# Reshaping a minibinder for a SUKH-3 immunity protein

A tyrosine on a loop offers its broad aromatic ring to any binder approaching this site. Its neighbors include strands that mix greasy side chains with acidic ones. The target is the SUKH-3 immunity protein of a toxin-antitoxin system, and the binder is a helical miniprotein of 82 residues.

Target sequence: MAVVPVEPRPLNDAERAVLEYLLQADFAGASALRGQVGRAEVVATWGAGSVSVDLRVRGLEQRPASQSALAPVGALVYGDRGEYVGELLLWTDGGTALSALEYAWVTDEMPTSLPSVDRFRRTVD

Starting binder: SPILDELRARYEILKAQADELMNDYGISPDDPLMKQELKKQKEFEKVYAEAVAAPDAIKTRHLNSILTVMSRLVKILIEQLQ

Co-folded model of the target and the binder:
Amino acid sequence: MAVVPVEPRPLNDAERAVLEYLLQADFAGASALRGQVGRAEVVATWGAGSVSVDLRVRGLEQRPASQSALAPVGALVYGDRGEYVGELLLWTDGGTALSALEYAWVTDEMPTSLPSVDRFRRTVD
Amino acid sequence: SPILDELRARYEILKAQADELMNDYGISPDDPLMKQELKKQKEFEKVYAEAVAAPDAIKTRHLNSILTVMSRLVKILIEQLQ
């Protein structure tokens, strides 16, 4: 999947809502990550039209992509008929800095918007 | 790469479970959930080949997400049998 750089921008309302929902979960490091949401910027998408994004946190040094680690929180996403349609995944640099928000979908068409959090079932390891 | 080795091992487990569902329990490859599972298996194989040729942490994240949704689809199929 080709990463498409974008002019750095703050999170939009949908991205912020998803991150805030996920980061309300109780896991080690969650509080530090919550404190980053207001400083998070979108710097790339995971392909043209993709709702999955790479993040940079203002005031934190950018780290090599090889330090990526999945946060121990995610969300199952359900469609209008209660069917499983995908998952939200939160990526970090070594558990300490927000680095990507990913929507992994199983529908026939690539989604063009993030699902509303009322469609989510949060999971925590 | 230890990370790529782990992702490949997870894939083989999921593939074996999907094969069992079709062979032992008679779930048709035309079942909508099985079609999605098989489509994700093909996507994994393509991205995995690319990652082996040019390792990248971004491709590792993509492989992990593919395996995550594959695991969910297999669990849903298993739940439908019980």

Every structure and outcome here comes from computation, not measurement. Each mutant carries substitutions in the binder and is compared with the parent sequence, meaning the best design up to that point.

## 1. Q36E

Q36, on the binder's second helix, only grazes the target's V106. Against the target, the Q36E mutant is predicted to perform far worse than the parent sequence, and it is dropped. It has no reliable bound structure to inspect, but an added negative charge may be unwelcome beside an already acidic surface.

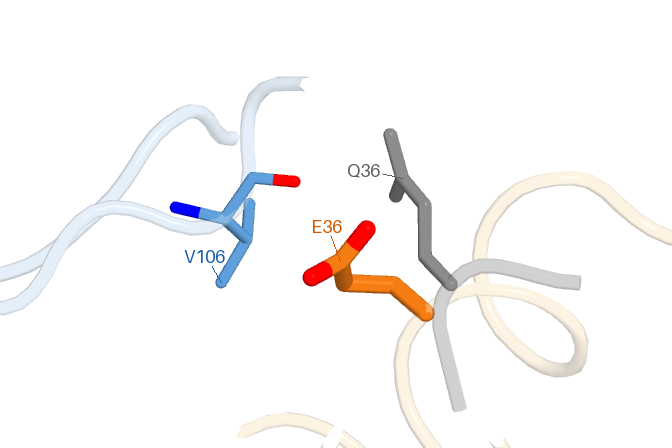
Q36E beside target V106, with the old side chain in gray, the new one in orange and target residues in blue. In every panel, a dashed line is a polar contact in that particular model; a bond that most other predictions lack is treated as absent in the text.

## 2. S65V

S65, on the binder's third helix, hydrogen bonds to E102 on a target strand. With S65V, engagement with the target likely fades sharply, so serine stays. The mutant cannot be placed with confidence. Valine has no hydroxyl to offer E102, and its branched side chain may also crowd the spot.

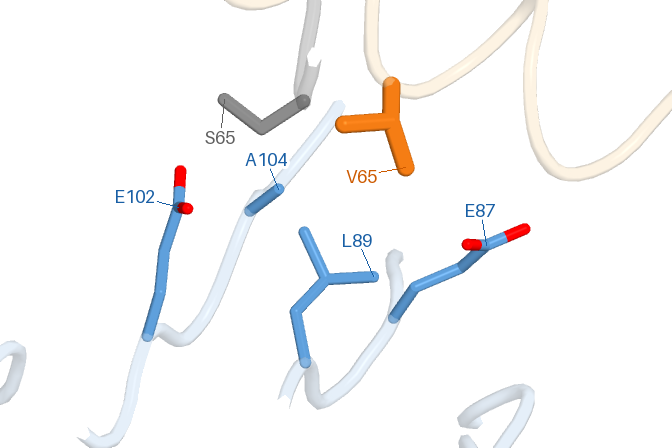
S65V with target E87, L89, E102 and A104.

## 3. A57P

Binder A57, early in helix 3, rests against the target's helical residues A65 and S66. A57P is predicted to enhance affinity, and it joins the parent sequence.

Proline keeps both contacts. Elsewhere, binder H62 gains a hydrogen bond to the backbone of target M1, while binder N64 eases away from target W91. Proline often suits the first turn of a helix, so its rigid ring may help set this end in place.

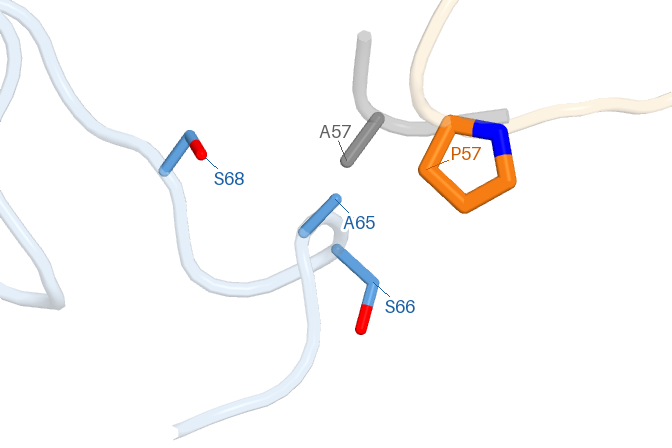
A57P with target A65, S66 and S68.

## 4. R72L

In the parent sequence, R72 on helix 3 lies against target L76 and Y84 and forms salt bridges with E87 and D125. Once R72L is made, the modelled interaction is badly undermined, and arginine stays. No dependable pose emerges. A plausible cause is that leucine leaves the target's E87 without a polar partner here.

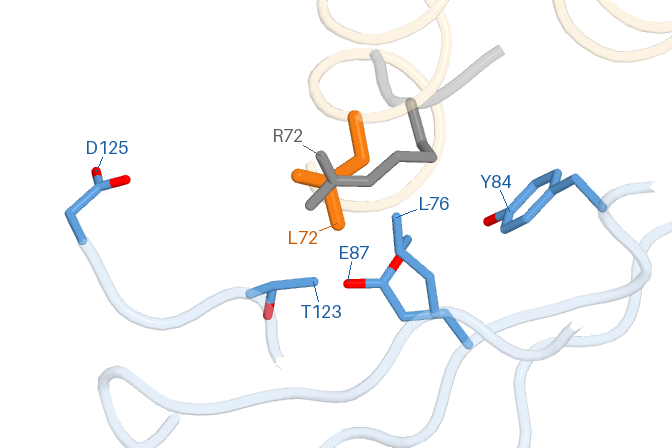
R72L with target L76, Y84, E87 and D125.

## 5. I76W

Farther along helix 3, binder I76 leans on Y84, the target's loop tyrosine. The I76W mutant is predicted to perform far worse than the parent sequence and is set aside.

Tryptophan touches target Y78 as well as Y84, and binder R72 settles against target E87, but binder H62 loses its hydrogen bond to target M1. Accommodating the large ring may shift the whole helix.

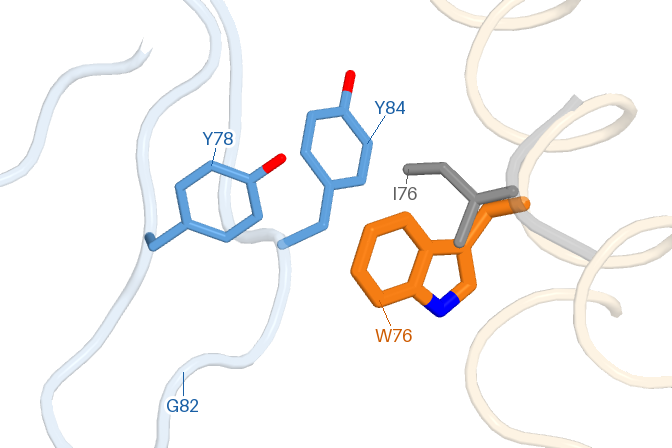
I76W with target Y78, G82 and Y84.

## 6. N64I

Binder N64, on helix 3, now only brushes the target's W91. With N64I, engagement likely intensifies, and the substitution is carried forward alongside A57P. Isoleucine sits firmly against this strand tryptophan. Its hydrocarbon side chain probably matches the aromatic surface better than a polar amide, which is costly to remove from water.

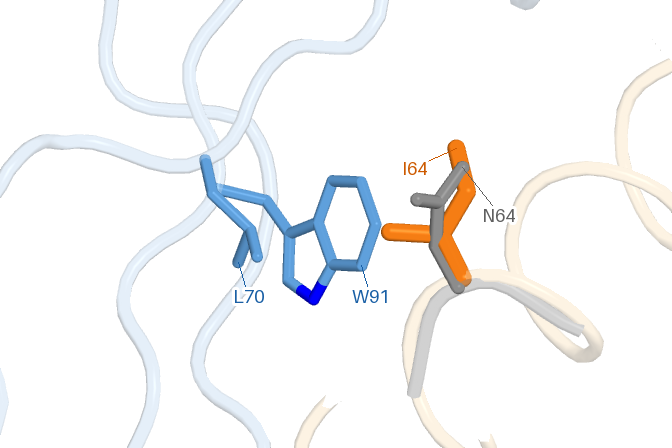
N64I with target L70 and W91.

## 7. V69F

V69, in the middle of the binder's third helix, contacts target V106. V69F is predicted to roughly preserve affinity, so the parent sequence keeps valine.

Phenylalanine spreads over target A104, W105 and V106. Binder L33 also reaches target Y84 and V106, and binder T68 meets target L89. Two losses may offset these gains: binder Q36 gives up a hydrogen bond to target D108, and binder L73 leaves Y84.

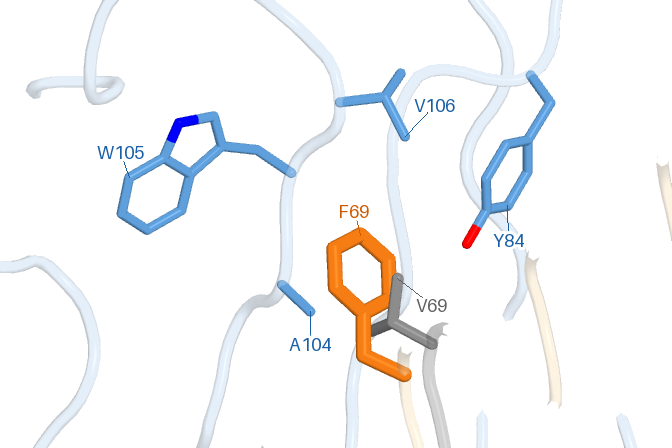
V69F with target Y84, A104, W105 and V106.

## 8. Q36R

In the current parent sequence, Q36 rests on target V106 and hydrogen bonds to both its backbone and target D108. Once Q36R is made, the computed interaction is about the same, and glutamine stays. Arginine keeps the V106 contacts and trades the D108 bond for one to the backbone of target Y84, apparently an even exchange.

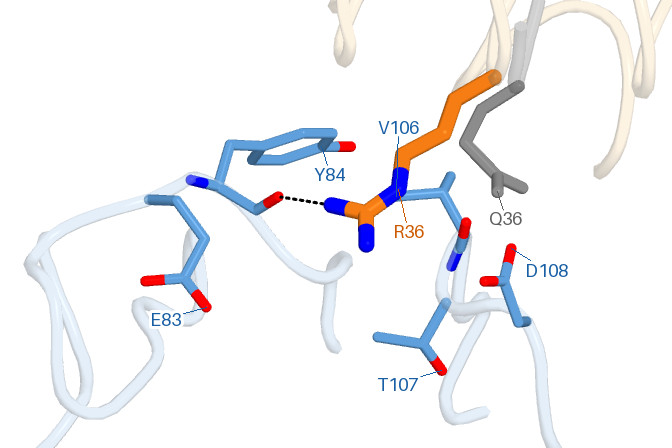
Q36R with target Y84, V106 and D108.

## 9. R61T

Binder R61, on helix 3, lies against the target's W46 and W91 and forms a salt bridge with its D54. The R61T mutant is predicted to perform far worse and is discarded.

Threonine retains only W91. Binder I58 also loses target V3, and binder T68 loses target L89. Arginine seems to suit this patch because it has both the length to span the rings and the charge to pair with the acid.

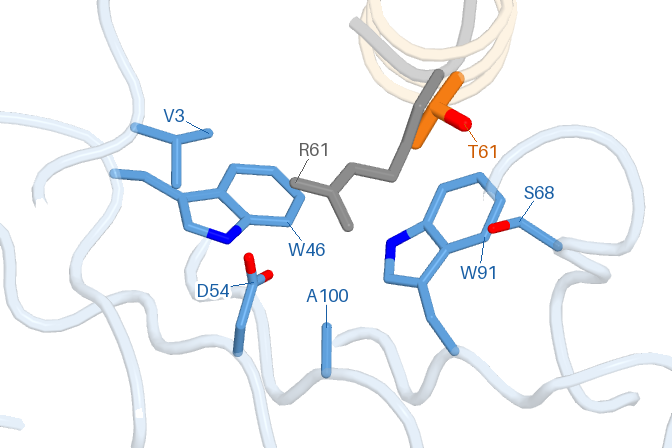
R61T with target V3, W46, D54 and W91.

## 10. R72E

R72E reverses the charge of the binder arginine that touches target L76 and Y84 and pairs with E87 and D125. Engagement likely fades steeply, leaving the parent sequence unchanged. The prediction yields no trustworthy complex, but repulsion between glutamate and the target's acids is a reasonable explanation.

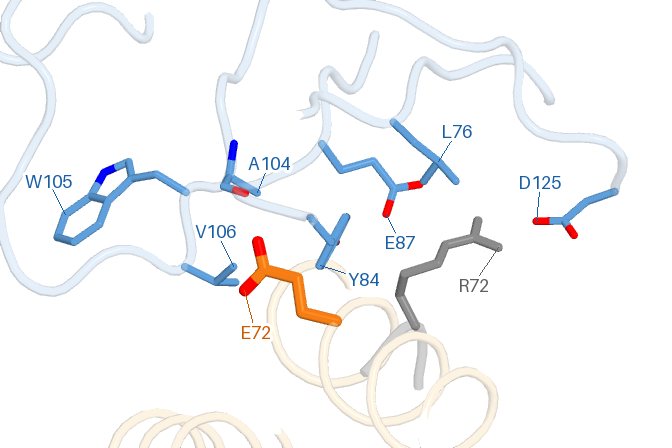
R72E laid onto the parent's pose, with target L76, Y84, E87 and D125.

## 11. S65F

S65F puts an aromatic ring where the binder's serine hydrogen bonds to target E102. It is predicted to reduce affinity greatly and is not kept. Again, the bound arrangement is uncertain. Valine and phenylalanine both add bulk and remove the hydroxyl, so either change, or both, could be responsible.

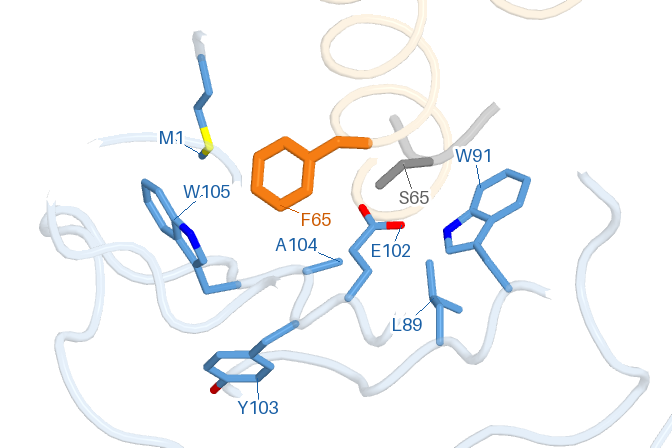
S65F with target L89, W91, E102 and A104.

## 12. L73F and K75S

On helix 3, binder L73 touches target Y84, and binder K75 forms a salt bridge with target D125. Once L73F and K75S are made, the predicted interaction is severely undermined, and neither is retained.

F73 keeps Y84 and adds target V106, while S75 makes no lasting contact. The lost salt bridge or the bulkier ring could be at fault, and this mutant cannot separate them.

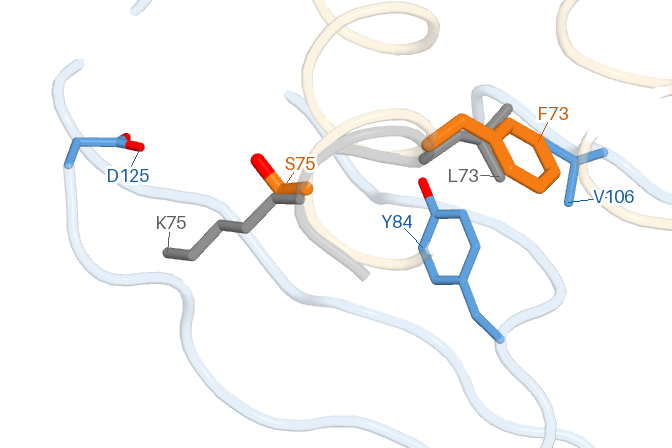
L73F and K75S with target Y84, V106 and D125.

## 13. K40Y

Binder K40, on helix 2, now just skims target W105 and V106. The K40Y mutant is predicted to perform on par with the parent sequence, which keeps lysine.

Tyrosine hydrogen bonds to the W105 backbone and binder L73 reaches V106, but binder Q36 loses its bond to the V106 backbone. The gains and the loss appear to cancel.

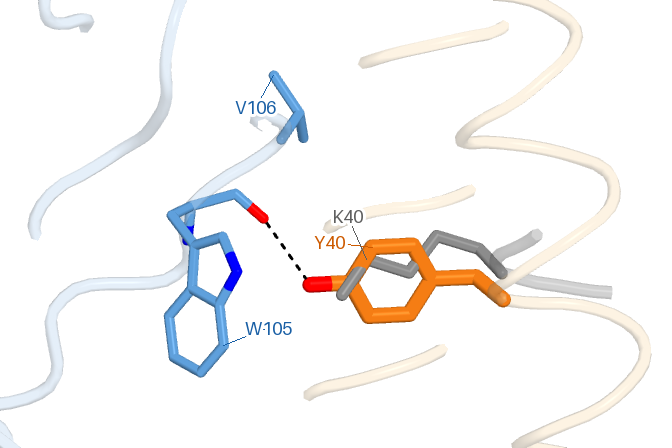
K40Y with target W105 and V106.

## 14. L33M and R72G

Binder L33, on helix 2, lightly touches target Y84, while binder R72 contacts target L76, Y84, E87 and D125. With L33M and R72G together, engagement likely fades sharply, and both are dropped.

M33 settles onto Y84 and binder E79 gains a salt bridge with target R121, but G72 hardly reaches E87. Glycine offers no polar side chain and tends to loosen helices, making it the likelier cause, though neither substitution is tested alone.

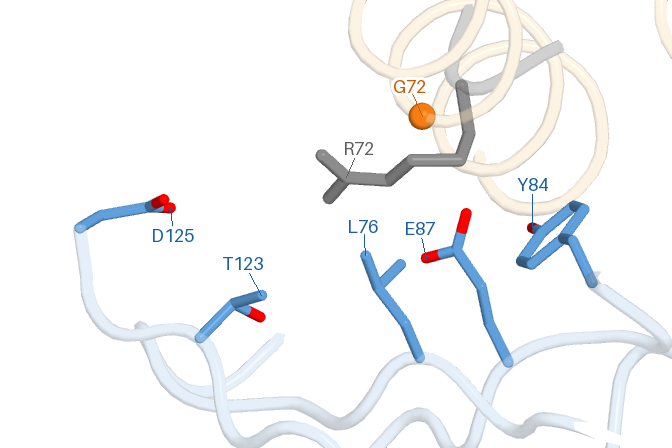
R72G with target L76, Y84, E87 and D125.

## 15. Q36H and R72S

Binder Q36 contacts target V106 and D108, and binder R72 still spans target L76, Y84, E87 and D125. Together, Q36H and R72S are predicted to enhance affinity, and both enter the parent sequence.

H36 rests on V106 and bonds to its backbone, but lacks the D108 bond. S72 replaces arginine's contacts with a hydrogen bond to E87, which binder V69 now touches too. Unlike leucine, glutamate and glycine, both serine and arginine can donate a side-chain hydrogen bond to E87, which may matter more than positive charge. Still, the gain cannot be assigned to either substitution alone.

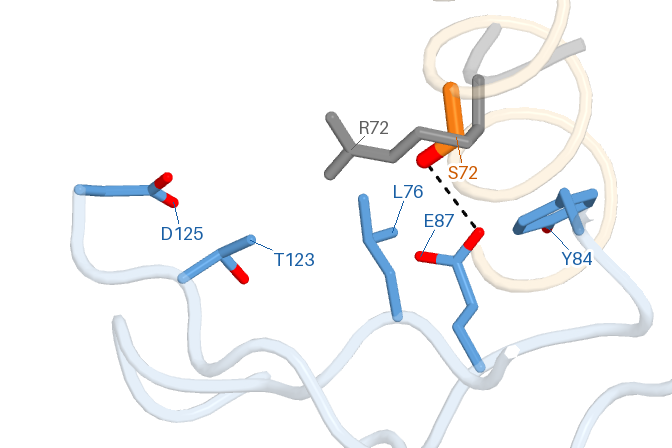
R72S with target L76, Y84, E87 and D125.

## 16. Q41M

Binder Q41, on helix 2, has no consistent contact with the target. Once Q41M is made, the modelled interaction is essentially preserved, and glutamine stays. Methionine finds no partner either, which probably explains why so little changes.

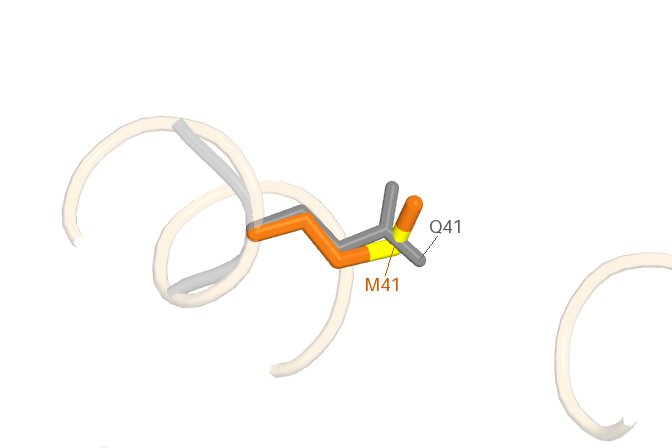
Q41M, with no target residue near enough to be drawn.

## What this target wants from a binder

The best design of the series carries Q36H, A57P, N64I and R72S. It is predicted to perform far better than the starting binder, and its interface is modelled with confidence.

Final binder: SPILDELRARYEILKAQADELMNDYGISPDDPLMKHELKKQKEFEKVYAEAVAAPDPIKTRHLISILTVMSSLVKILIEQLQ

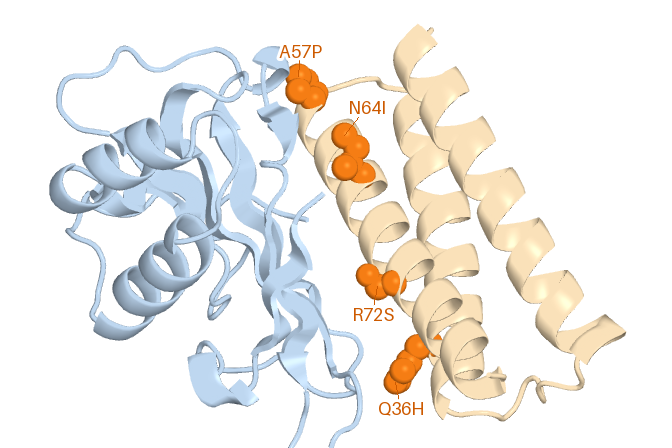
The final complex, with the target in pale blue, the binder in pale orange and side chains that differ from the start as orange spheres.

The predictions favor a binder whose third helix carries most of the interface. Near its start, they favor proline at 57 against target A65 and S66, and a long, positive arginine at 61 for target W46, W91 and D54. A hydrophobic isoleucine at 64 covers target L70 and W91, while binder I58 and H62 touch target V3 and M1, respectively.

The acids on the target's strands appear to want hydrogen bond donors: serine at binder position 65 for E102, and serine at 72, favored in combination with H36, for E87. Binder T68 and V69 fill in against target L89 and E87. At the loops, the binder's aliphatic L33, L73 and I76 gather around target Y84, and H36 bonds to the backbone of target V106.

The predictions disfavor glutamate at binder position 36 or 72, leucine at 72, larger nonpolar residues at 65, threonine at 61 and tryptophan at 76. They also disfavor L73F with K75S, and L33M with R72G. Aromatic rings at 40 or 69 bring no clear gain, so pairing the target's polar groups and covering its rings with moderately sized side chains looks more useful than adding bulk.